The starting design is a 71-residue minibinder that lays its first and third helices against a patch of helix and loop on N-(5'-phosphoribosyl)anthranilate isomerase from Alphaproteobacteria.

Target sequence: MKVKICGLSNAEQVKTCVDLGANYCGFILNYPKSHRFIQLEKAKELTNIEKKDTKYVGVLVNPKNEELEKFSKLNIDYFQVYGNYNKKLISDIKLKFNKKIIIAIQVKNKKDIFNYKQYERIADIILWDSSGFELSLDWNFDWINSIQSNVTKMIAGNINIDKLEKIFNLADVVDVSGALETNKVKDISKIKNFLNNLKKLNNEN

Starting binder: SKYPYGEGEELTEEQEEQSNRNFARILELLIEAYRNPGNPEARRRLMAEMEAKLPYMSAEDRRIYLGRMAQ

Structure prediction before any mutation:
């Protein structure tokens, strides 16, 4: 199972994730209400850190084309989009900006799981996430078993070390943020512990 | 041009699925042609697939590609 560490805000956090083999690193680019939000200049600094095998993800809420153009100049591989995206926006990301795309589906109830269908064939990854932007809410990850699709699947929503074994193989990628923070800042020791435990779990299966 | 599906027409689930498949296939070919501007075969494949597939897409999805062609 692969891992995304989201909401990174300084160079030590990014280097730690990359050096320990995190598959994706996420940066909150346009949502100032998030305590994880970073300014463009910081995003430039962090995305210029050597990636190795890691992919960098620019996370956007309700993006406008002007923002996509601005943020496409960052050394990122993916845009991850929430909110008011549509097929035109998604196709522009792939065609005009030459970026891969993660489409976030916000899950409040079981029926929301199926909101991916119109995007399934044009998204590189579908993310099923809680409906709360700032405060992650729990949702039933077993609902993903209802999905019959070959799309790469990512899940988020209050994921921590204790949930890893239970959710192992439910999705291709686990997306983690809040569980790895101390005082709302990503904690290097928690990142190391999580990544090492996931490596151990992957080696045992 | 005589497209079977008009503006605001409600499609069946099967028609929507076909529209989604056609949208994705055209997008794939459009990206290929855009990245290979010196390859006339890429453009010919795109035009052939658009002619075949645009009629079996929703008006909204079809408009996205027709708008790009006008630019």
């Amino acid at each position: 199972m692969k891992v995304k560490i989201c909401g990174l805000s300084n160079a030590e956090q990014v280097k730690t994730c990359v050096d320990l083999g995190a598959n994706y690193c996420g940066f909150i680019l346009n949502y100032p209400k998030s305590h994880r939000f970073i300014q463009l200049e910081k995003a430039k600094e962090l995305t210029n850190i050597e990636k190795k095998d890691t992919k960098y993800v620019g996370v956007l809420v309700n993006p406008k084309n002007e923002e996509l153009e601005k943020f496409s100049k960052l050394n990122i591989d993916y845009f991850q989009v929430y909110g008011n995206y549509n097929k035109k926006l998604i196709s522009d990301i792939k065609l005009k900006f030459n970026k891969k795309i993660i489409i976030a589906i916000q899950v409040k109830n079981k029926k929301d799981i199926f909101n991916y269908k119109q995007y399934e064939r044009i998204a590189d990854i579908i993310l099923w996430d809680s409906s709360g932007f700032e405060l992650s809410l729990d949702w039933n990850f077993d609902w993903i078993n209802s999905i019959q699709s070959n799309v790469t699947k990512m899940i988020a929503g209050n994921i921590n070390i204790d949930k890893l074994e239970k959710i192992f193989n439910l999705a291709d990628v686990v997306d983690v943020s809040g569980a790895l923070e101390t005082n709302k800042v990503k904690d290097i020791s928690k990142i190391k512990n999580f990544l090492n435990n996931l490596k151990k779990l992957n080696n045992e299966n | 041009s005589k497209y079977p599906y008009g503006e605001g027409e409600e499609l069946t689930e099967e028609q929507e699925e076909q529209s989604n498949r056609n949208f994705a296939r055209i997008l794939e070919l459009l990206i290929e042609a855009y990245r290979n501007p010196g390859n006339p075969e890429a453009r010919r494949r795109l035009m052939a697939e658009m002619e075949a597939k645009l009629p079996y897409m929703s008006a909204e999805d079809r408009r996205i590609y027709l708008g790009r062609m006008a630019q």

Nothing here is measured; every structure and outcome is a computed prediction.

The target's side of the interface lies between Lys87 and Ile122, so all lower residue numbers belong to the binder. Along helix 1, Glu17 forms a salt bridge with Arg121, Arg21 and Ala24 lie against that same arginine, and Asn20 hydrogen-bonds to Lys87. Phe23 and Leu27 cover Ile122, while Leu30, Ile31 and Tyr34 gather around Leu95. Arg35 hydrogen-bonds to Asn98 and the Lys94 backbone. From helix 3, Asp61 pairs with Lys87, Ile64 rests on Lys87 and Lys88, and Arg68 reaches Ser91, Asp92 and Leu95.

The p.Ala24Trp + p.Arg35Thr design has a far lower predicted affinity than the start, which remains the running best. Trp24 meets Lys87, Ile90, Tyr119 and Ile122 and hydrogen-bonds to Gln118, but Arg121 leaves Glu17 and Arg21 for Glu28. Thr35 loses the arginine's hydrogen bonds. Either disruption could outweigh the added packing.

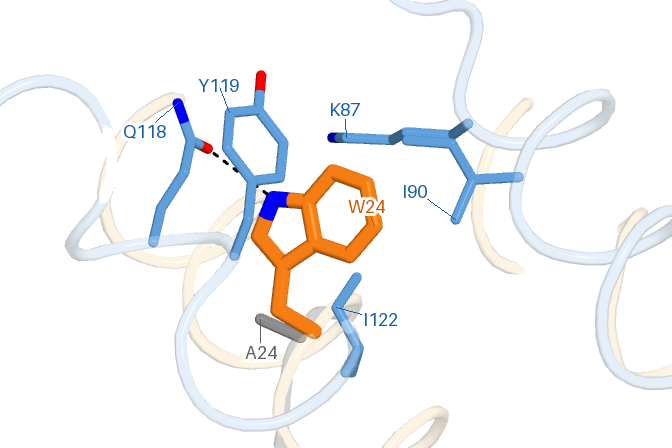
The p.Ala24Trp site with target Lys87, Ile90, Gln118, Tyr119 and Ile122, the old binder overlaid on the new pose (old side chain gray, new orange, target blue). In every panel, a dashed line is a polar contact in that particular model; some don't hold up in repeat predictions, and the text doesn't count them.

The predicted change in binding for p.Asn20Asp + p.Ile31Leu is an increase, and both mutations are carried forward. Asp20 turns the hydrogen bond to Lys87 into a salt bridge and also touches Gln118. Leu31 keeps the contacts with Lys94 and Leu95, and Leu27 now reaches Leu95 too. Charge pairing and a better hydrophobic fit are both plausible contributors.

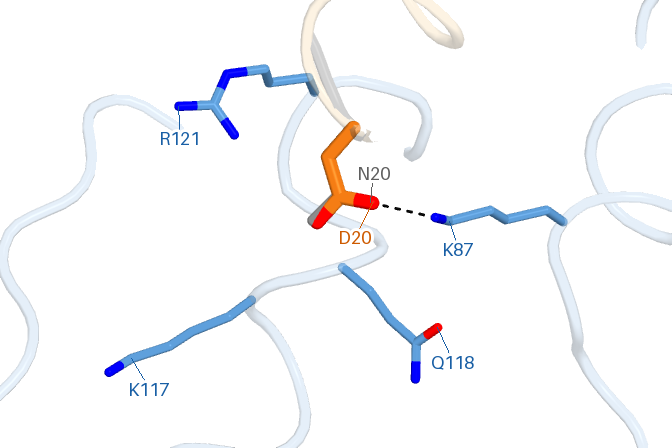
The p.Asn20Asp site with target Lys87, Lys117, Gln118 and Arg121.

The combination p.Ala24Phe + p.Leu30Ala + p.Ile64Tyr is expected to weaken binding greatly. Phe24 finds much the same surface as the tryptophan, Ala30 still touches Leu95, and Tyr64 gives up Lys87 while hydrogen-bonding to Ser91 and Asp92. The binder shifts, and Glu17 and Arg21 again lose Arg121, which casts suspicion on bulk at position 24.

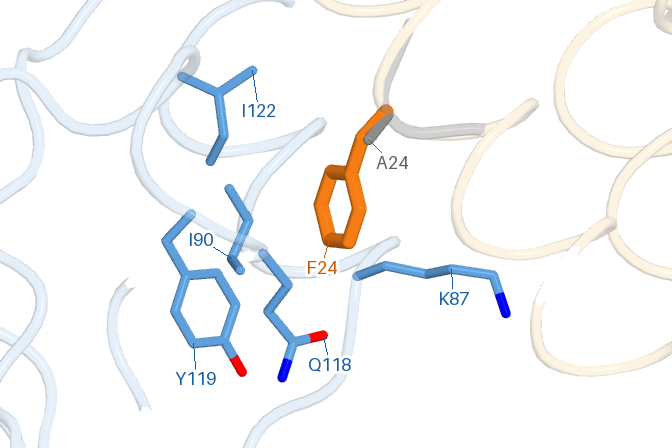
The p.Ala24Phe site with target Lys87, Ile90, Gln118, Tyr119 and Ile122, the old binder overlaid on the new pose.

With p.Leu31Ile + p.Ile64Ser + p.Arg68Leu, modelled affinity is lower than that of the running best. Ser64 only grazes Lys88, and Leu68 cannot replace the arginine's polar bonds to Ser91 and Asp92. Ile31 loses Lys94, and Leu27 loses Leu95. Hydrogen bonds gained by Arg35 and Gln71 apparently do not compensate.

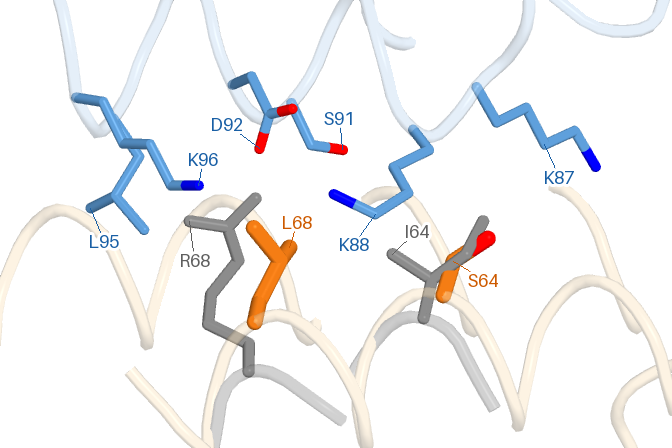
The p.Arg68Leu and p.Ile64Ser sites with target Lys87, Lys88, Ser91, Asp92, Leu95 and Lys96.

For p.Arg21Ala + p.Ala24Leu, the computed change in binding is a large decrease. Ala21 removes a positive charge near Arg121, but also the packing against it. Leu24 contacts Lys87 and Gln118 instead of Arg121, Phe23 comes off Ile122, and Ile64 off Lys87. The Glu17 salt bridge breaks, as it does with both aromatic residues at position 24.

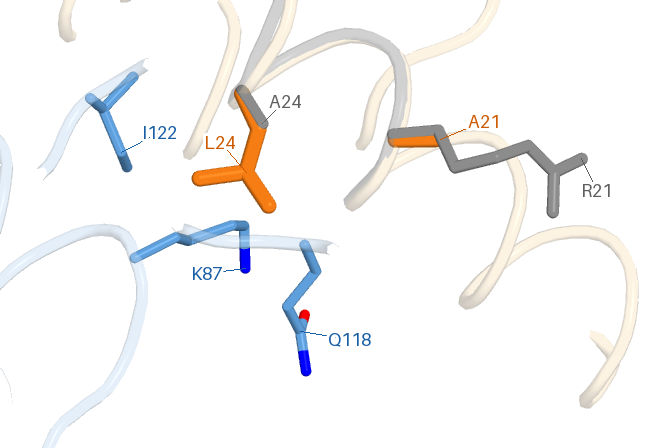
The p.Ala24Leu and p.Arg21Ala sites with target Lys87, Gln118 and Ile122, the old binder overlaid on the new pose.

The pair p.Asp20Asn + p.Arg35Val is expected to weaken binding. Position 20 returns from a salt bridge to a hydrogen bond with Lys87, and Val35 has no lasting contact. Since Arg35 only brushes Asn98 in the running best, the lost charge pair seems the likelier cause.

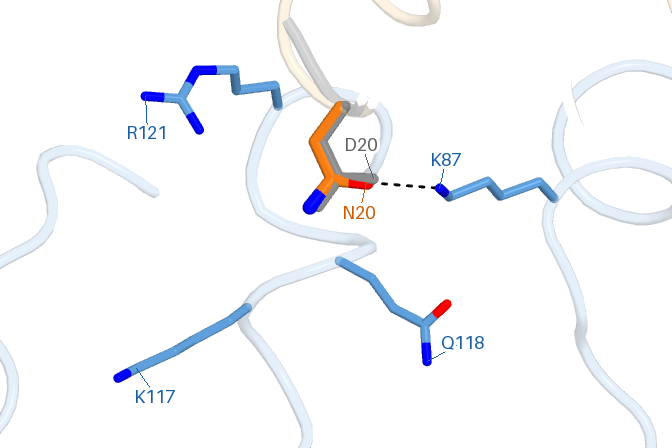
The p.Asp20Asn site with target Lys87, Lys117, Gln118 and Arg121.

The p.Glu17Arg + p.Asp20Ser + p.Leu27Ser design has a much lower predicted affinity and cannot be placed reliably on the target. Judging from the old contacts, it removes the acidic partners of Arg121 and Lys87 on helix 1 and puts a positive charge in place of one. It also loses the leucine covering Ser91, Leu95 and Ile122.

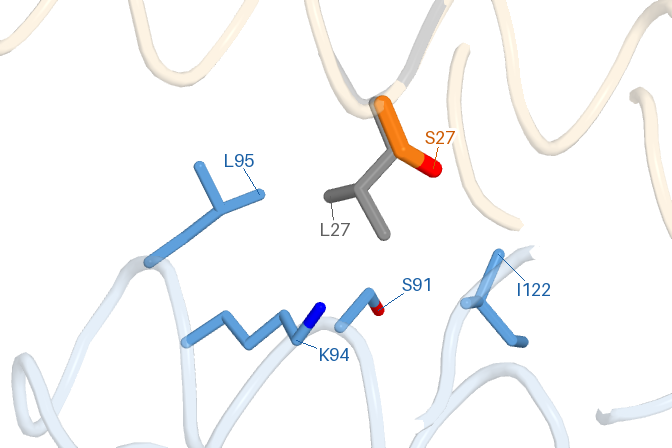
The p.Leu27Ser site with target Ser91, Lys94, Leu95 and Ile122, the variant overlaid on the earlier pose.

The modelled effect of p.Leu31Ile + p.Ile64Leu is a decrease in binding. Position 31 still touches Lys94 and Leu95, position 64 still touches Lys87 and Lys88, and Arg35 gains a hydrogen bond to Asn98. Side-chain branching may matter, but the contacts do not explain the loss.

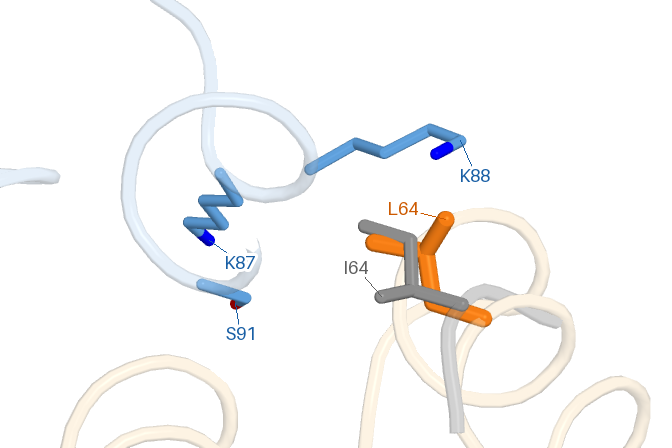
The p.Ile64Leu site with target Lys87, Lys88 and Ser91.

Introducing p.Asp20Glu + p.Tyr34Phe is expected to weaken binding. Glu20, longer by one methylene, pairs with Arg121 instead of Lys87, while Phe34 stays on Leu95 without its hydroxyl. Arg68 also comes close to the like-charged Lys88. The reach of the acid at position 20 may therefore matter as well as its charge.

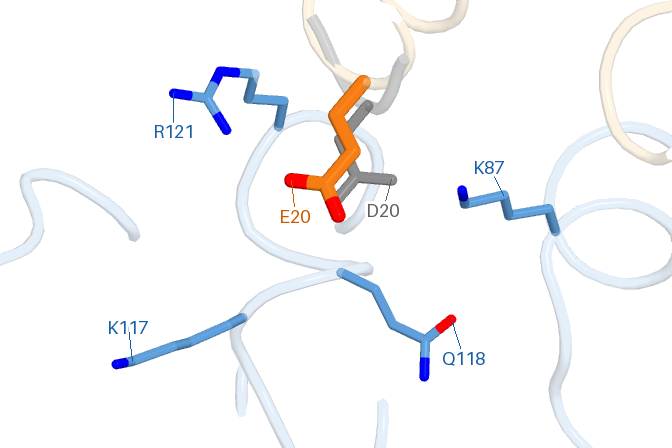
The p.Asp20Glu site with target Lys87, Lys117, Gln118 and Arg121.

With p.Ala24Gly + p.Leu31Ala + p.Asp61Gln, computed affinity falls far below that of the running best, and no dependable binding mode emerges. The mutations remove the methyl against Arg121, most of the side chain against Lys94 and Leu95, and a charge paired with Lys87. Glycine may also loosen helix 1.

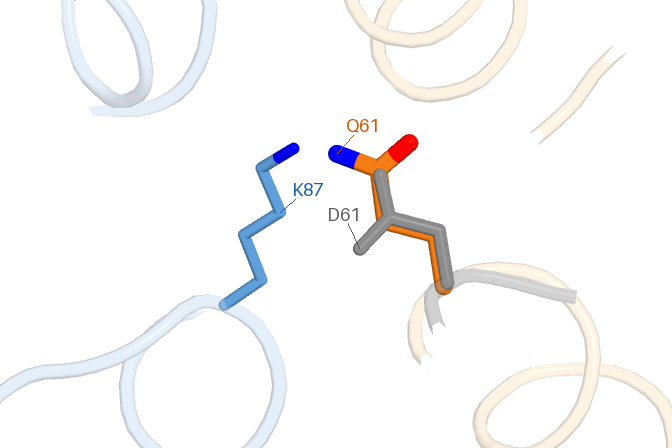
The p.Asp61Gln site with target Lys87, the variant overlaid on the earlier pose.

The predicted change for p.Phe23Met + p.Arg35Phe + p.Ile64Gln is a steep drop in binding, with a placement too uncertain to read. The ring against Lys87 and Ile122 becomes a flexible chain, and the isoleucine against Lys87 and Lys88 becomes polar. These changes probably matter more than losing the marginal contact of Arg35.

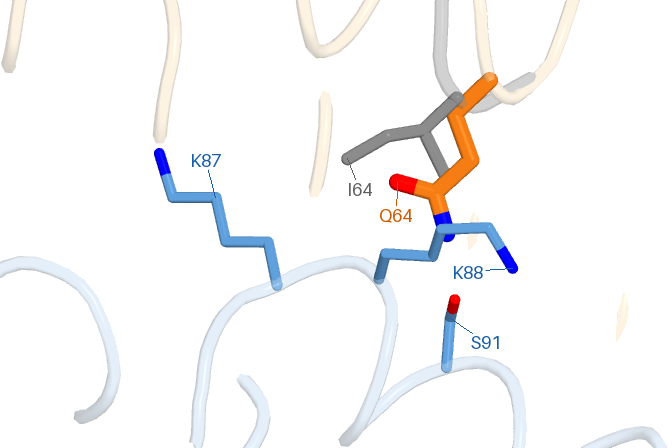
The p.Ile64Gln site with target Lys87, Lys88 and Ser91, the variant overlaid on the earlier pose.

The combination p.Phe23Tyr + p.Arg25Glu + p.Arg68Tyr is expected to improve binding, and it becomes the running best. Tyr23 keeps the ring contacts and adds hydrogen bonds to Ser91 and the Lys87 backbone. Tyr68 trades the Asp92 salt bridge for hydrogen bonds to that residue's side chain and backbone, and lies against Lys88, Ser91 and Leu95. Tyrosine seems to suit this partly polar surface. Glu25 has no stable contact but could complement the site's positive charge, so the credit cannot be divided.

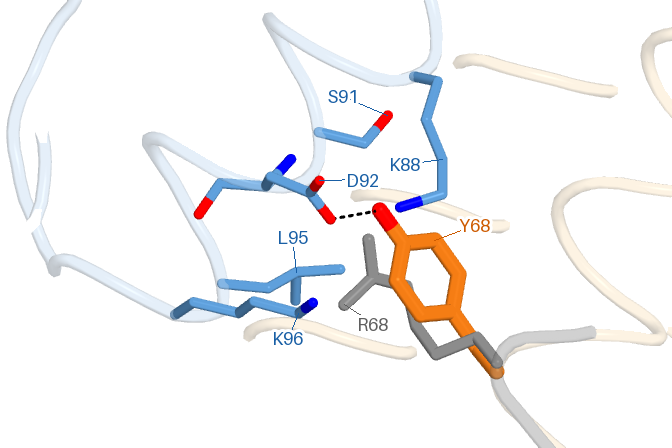
The p.Arg68Tyr site with target Lys88, Ser91, Asp92, Leu95 and Lys96.

The p.Gln18Arg + p.Glu32Val + p.Arg63Asp design has about the same predicted affinity as the running best and is not kept. None of these positions steadily engages the target before or after mutation, which probably explains their tolerance.

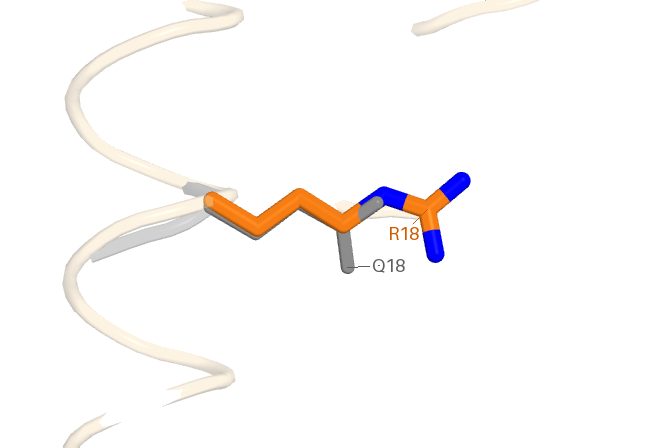
The p.Gln18Arg site, with no target residue near enough to draw.

For p.Glu28Asp + p.Tyr34Phe + p.Asp61Glu, the computed change in binding is a large decrease. Position 28 remains without a steady partner, and Phe34 still touches Leu95. Glu61 keeps the salt bridge to Lys87 but loses the aspartate's packing against it. Such small contact changes do not account for the size of the drop.

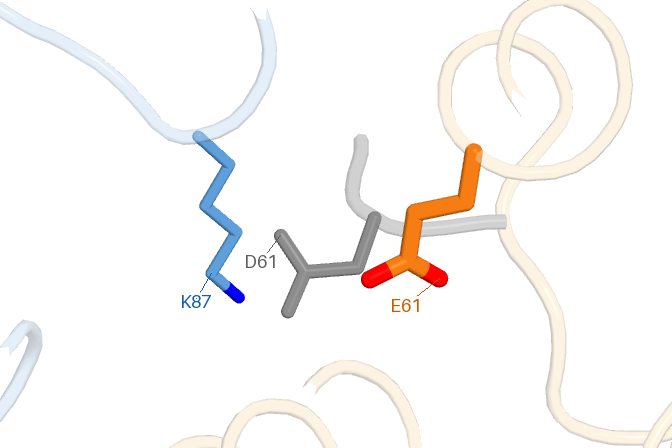
The p.Asp61Glu site with target Lys87.

The pair p.Glu17Trp + p.Ile64Asp is expected to weaken binding sharply. Trp17 lies against Arg121 but cannot form the salt bridge. Asp64 touches Lys88, loses Lys87 and forms a salt bridge with neither, suggesting that this position is better placed to cover the lysines' aliphatic stems than to meet their charges.

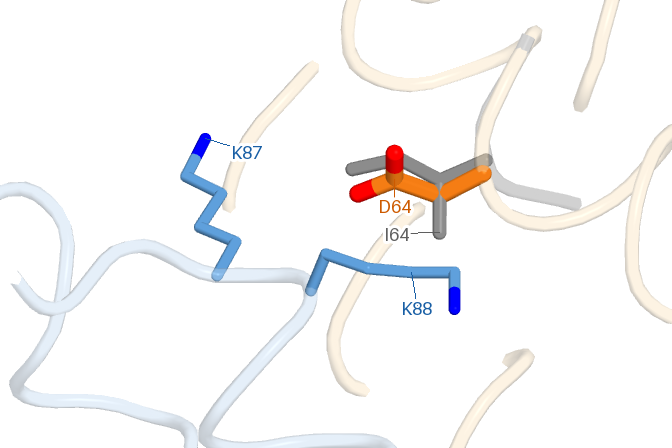
The p.Ile64Asp site with target Lys87 and Lys88.

The best design overall carries p.Asn20Asp + p.Phe23Tyr + p.Arg25Glu + p.Ile31Leu + p.Arg68Tyr. It is predicted to bind far better than the start, through a confidently modelled interface.

Final binder: SKYPYGEGEELTEEQEEQSDRNYAEILELLLEAYRNPGNPEARRRLMAEMEAKLPYMSAEDRRIYLGYMAQ

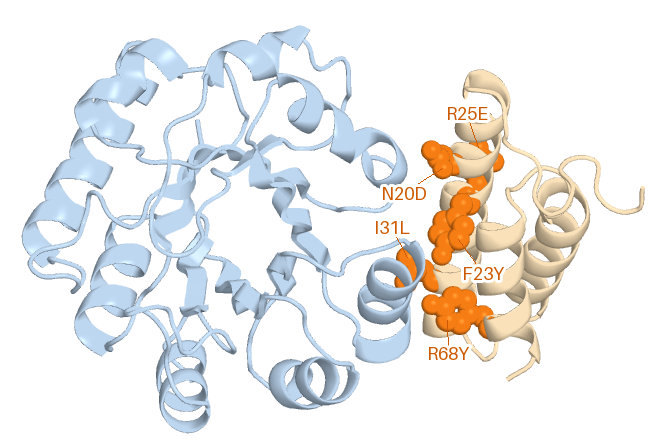
The final complex, with the target pale blue, the binder pale orange and side chains that differ from the start as orange spheres.

The predictions favor a binder that meets this basic patch with well-placed acids: Glu17 for target Arg121, and the short Asp20 and Asp61 for target Lys87. They favor hydrophobic cover from Leu27, Leu30, Leu31 and Tyr34 around target Leu95, and from Ile64 over target Lys87 and Lys88. At positions 23 and 68, they favor tyrosines that pack while hydrogen-bonding to the target helix at Ser91 and Asp92.

Because the mutations come in groups, each single-residue preference is an inference. On that footing, the predictions argue for keeping alanine at position 24, since every larger residue tried there accompanies loss of the Glu17 salt bridge. They also argue against neutralizing the interface acids, lengthening the aspartates, shrinking the hydrophobic side chains or replacing Ile64. Even conservative swaps at the interface can lower predicted affinity, and new contacts need not make up for those they displace.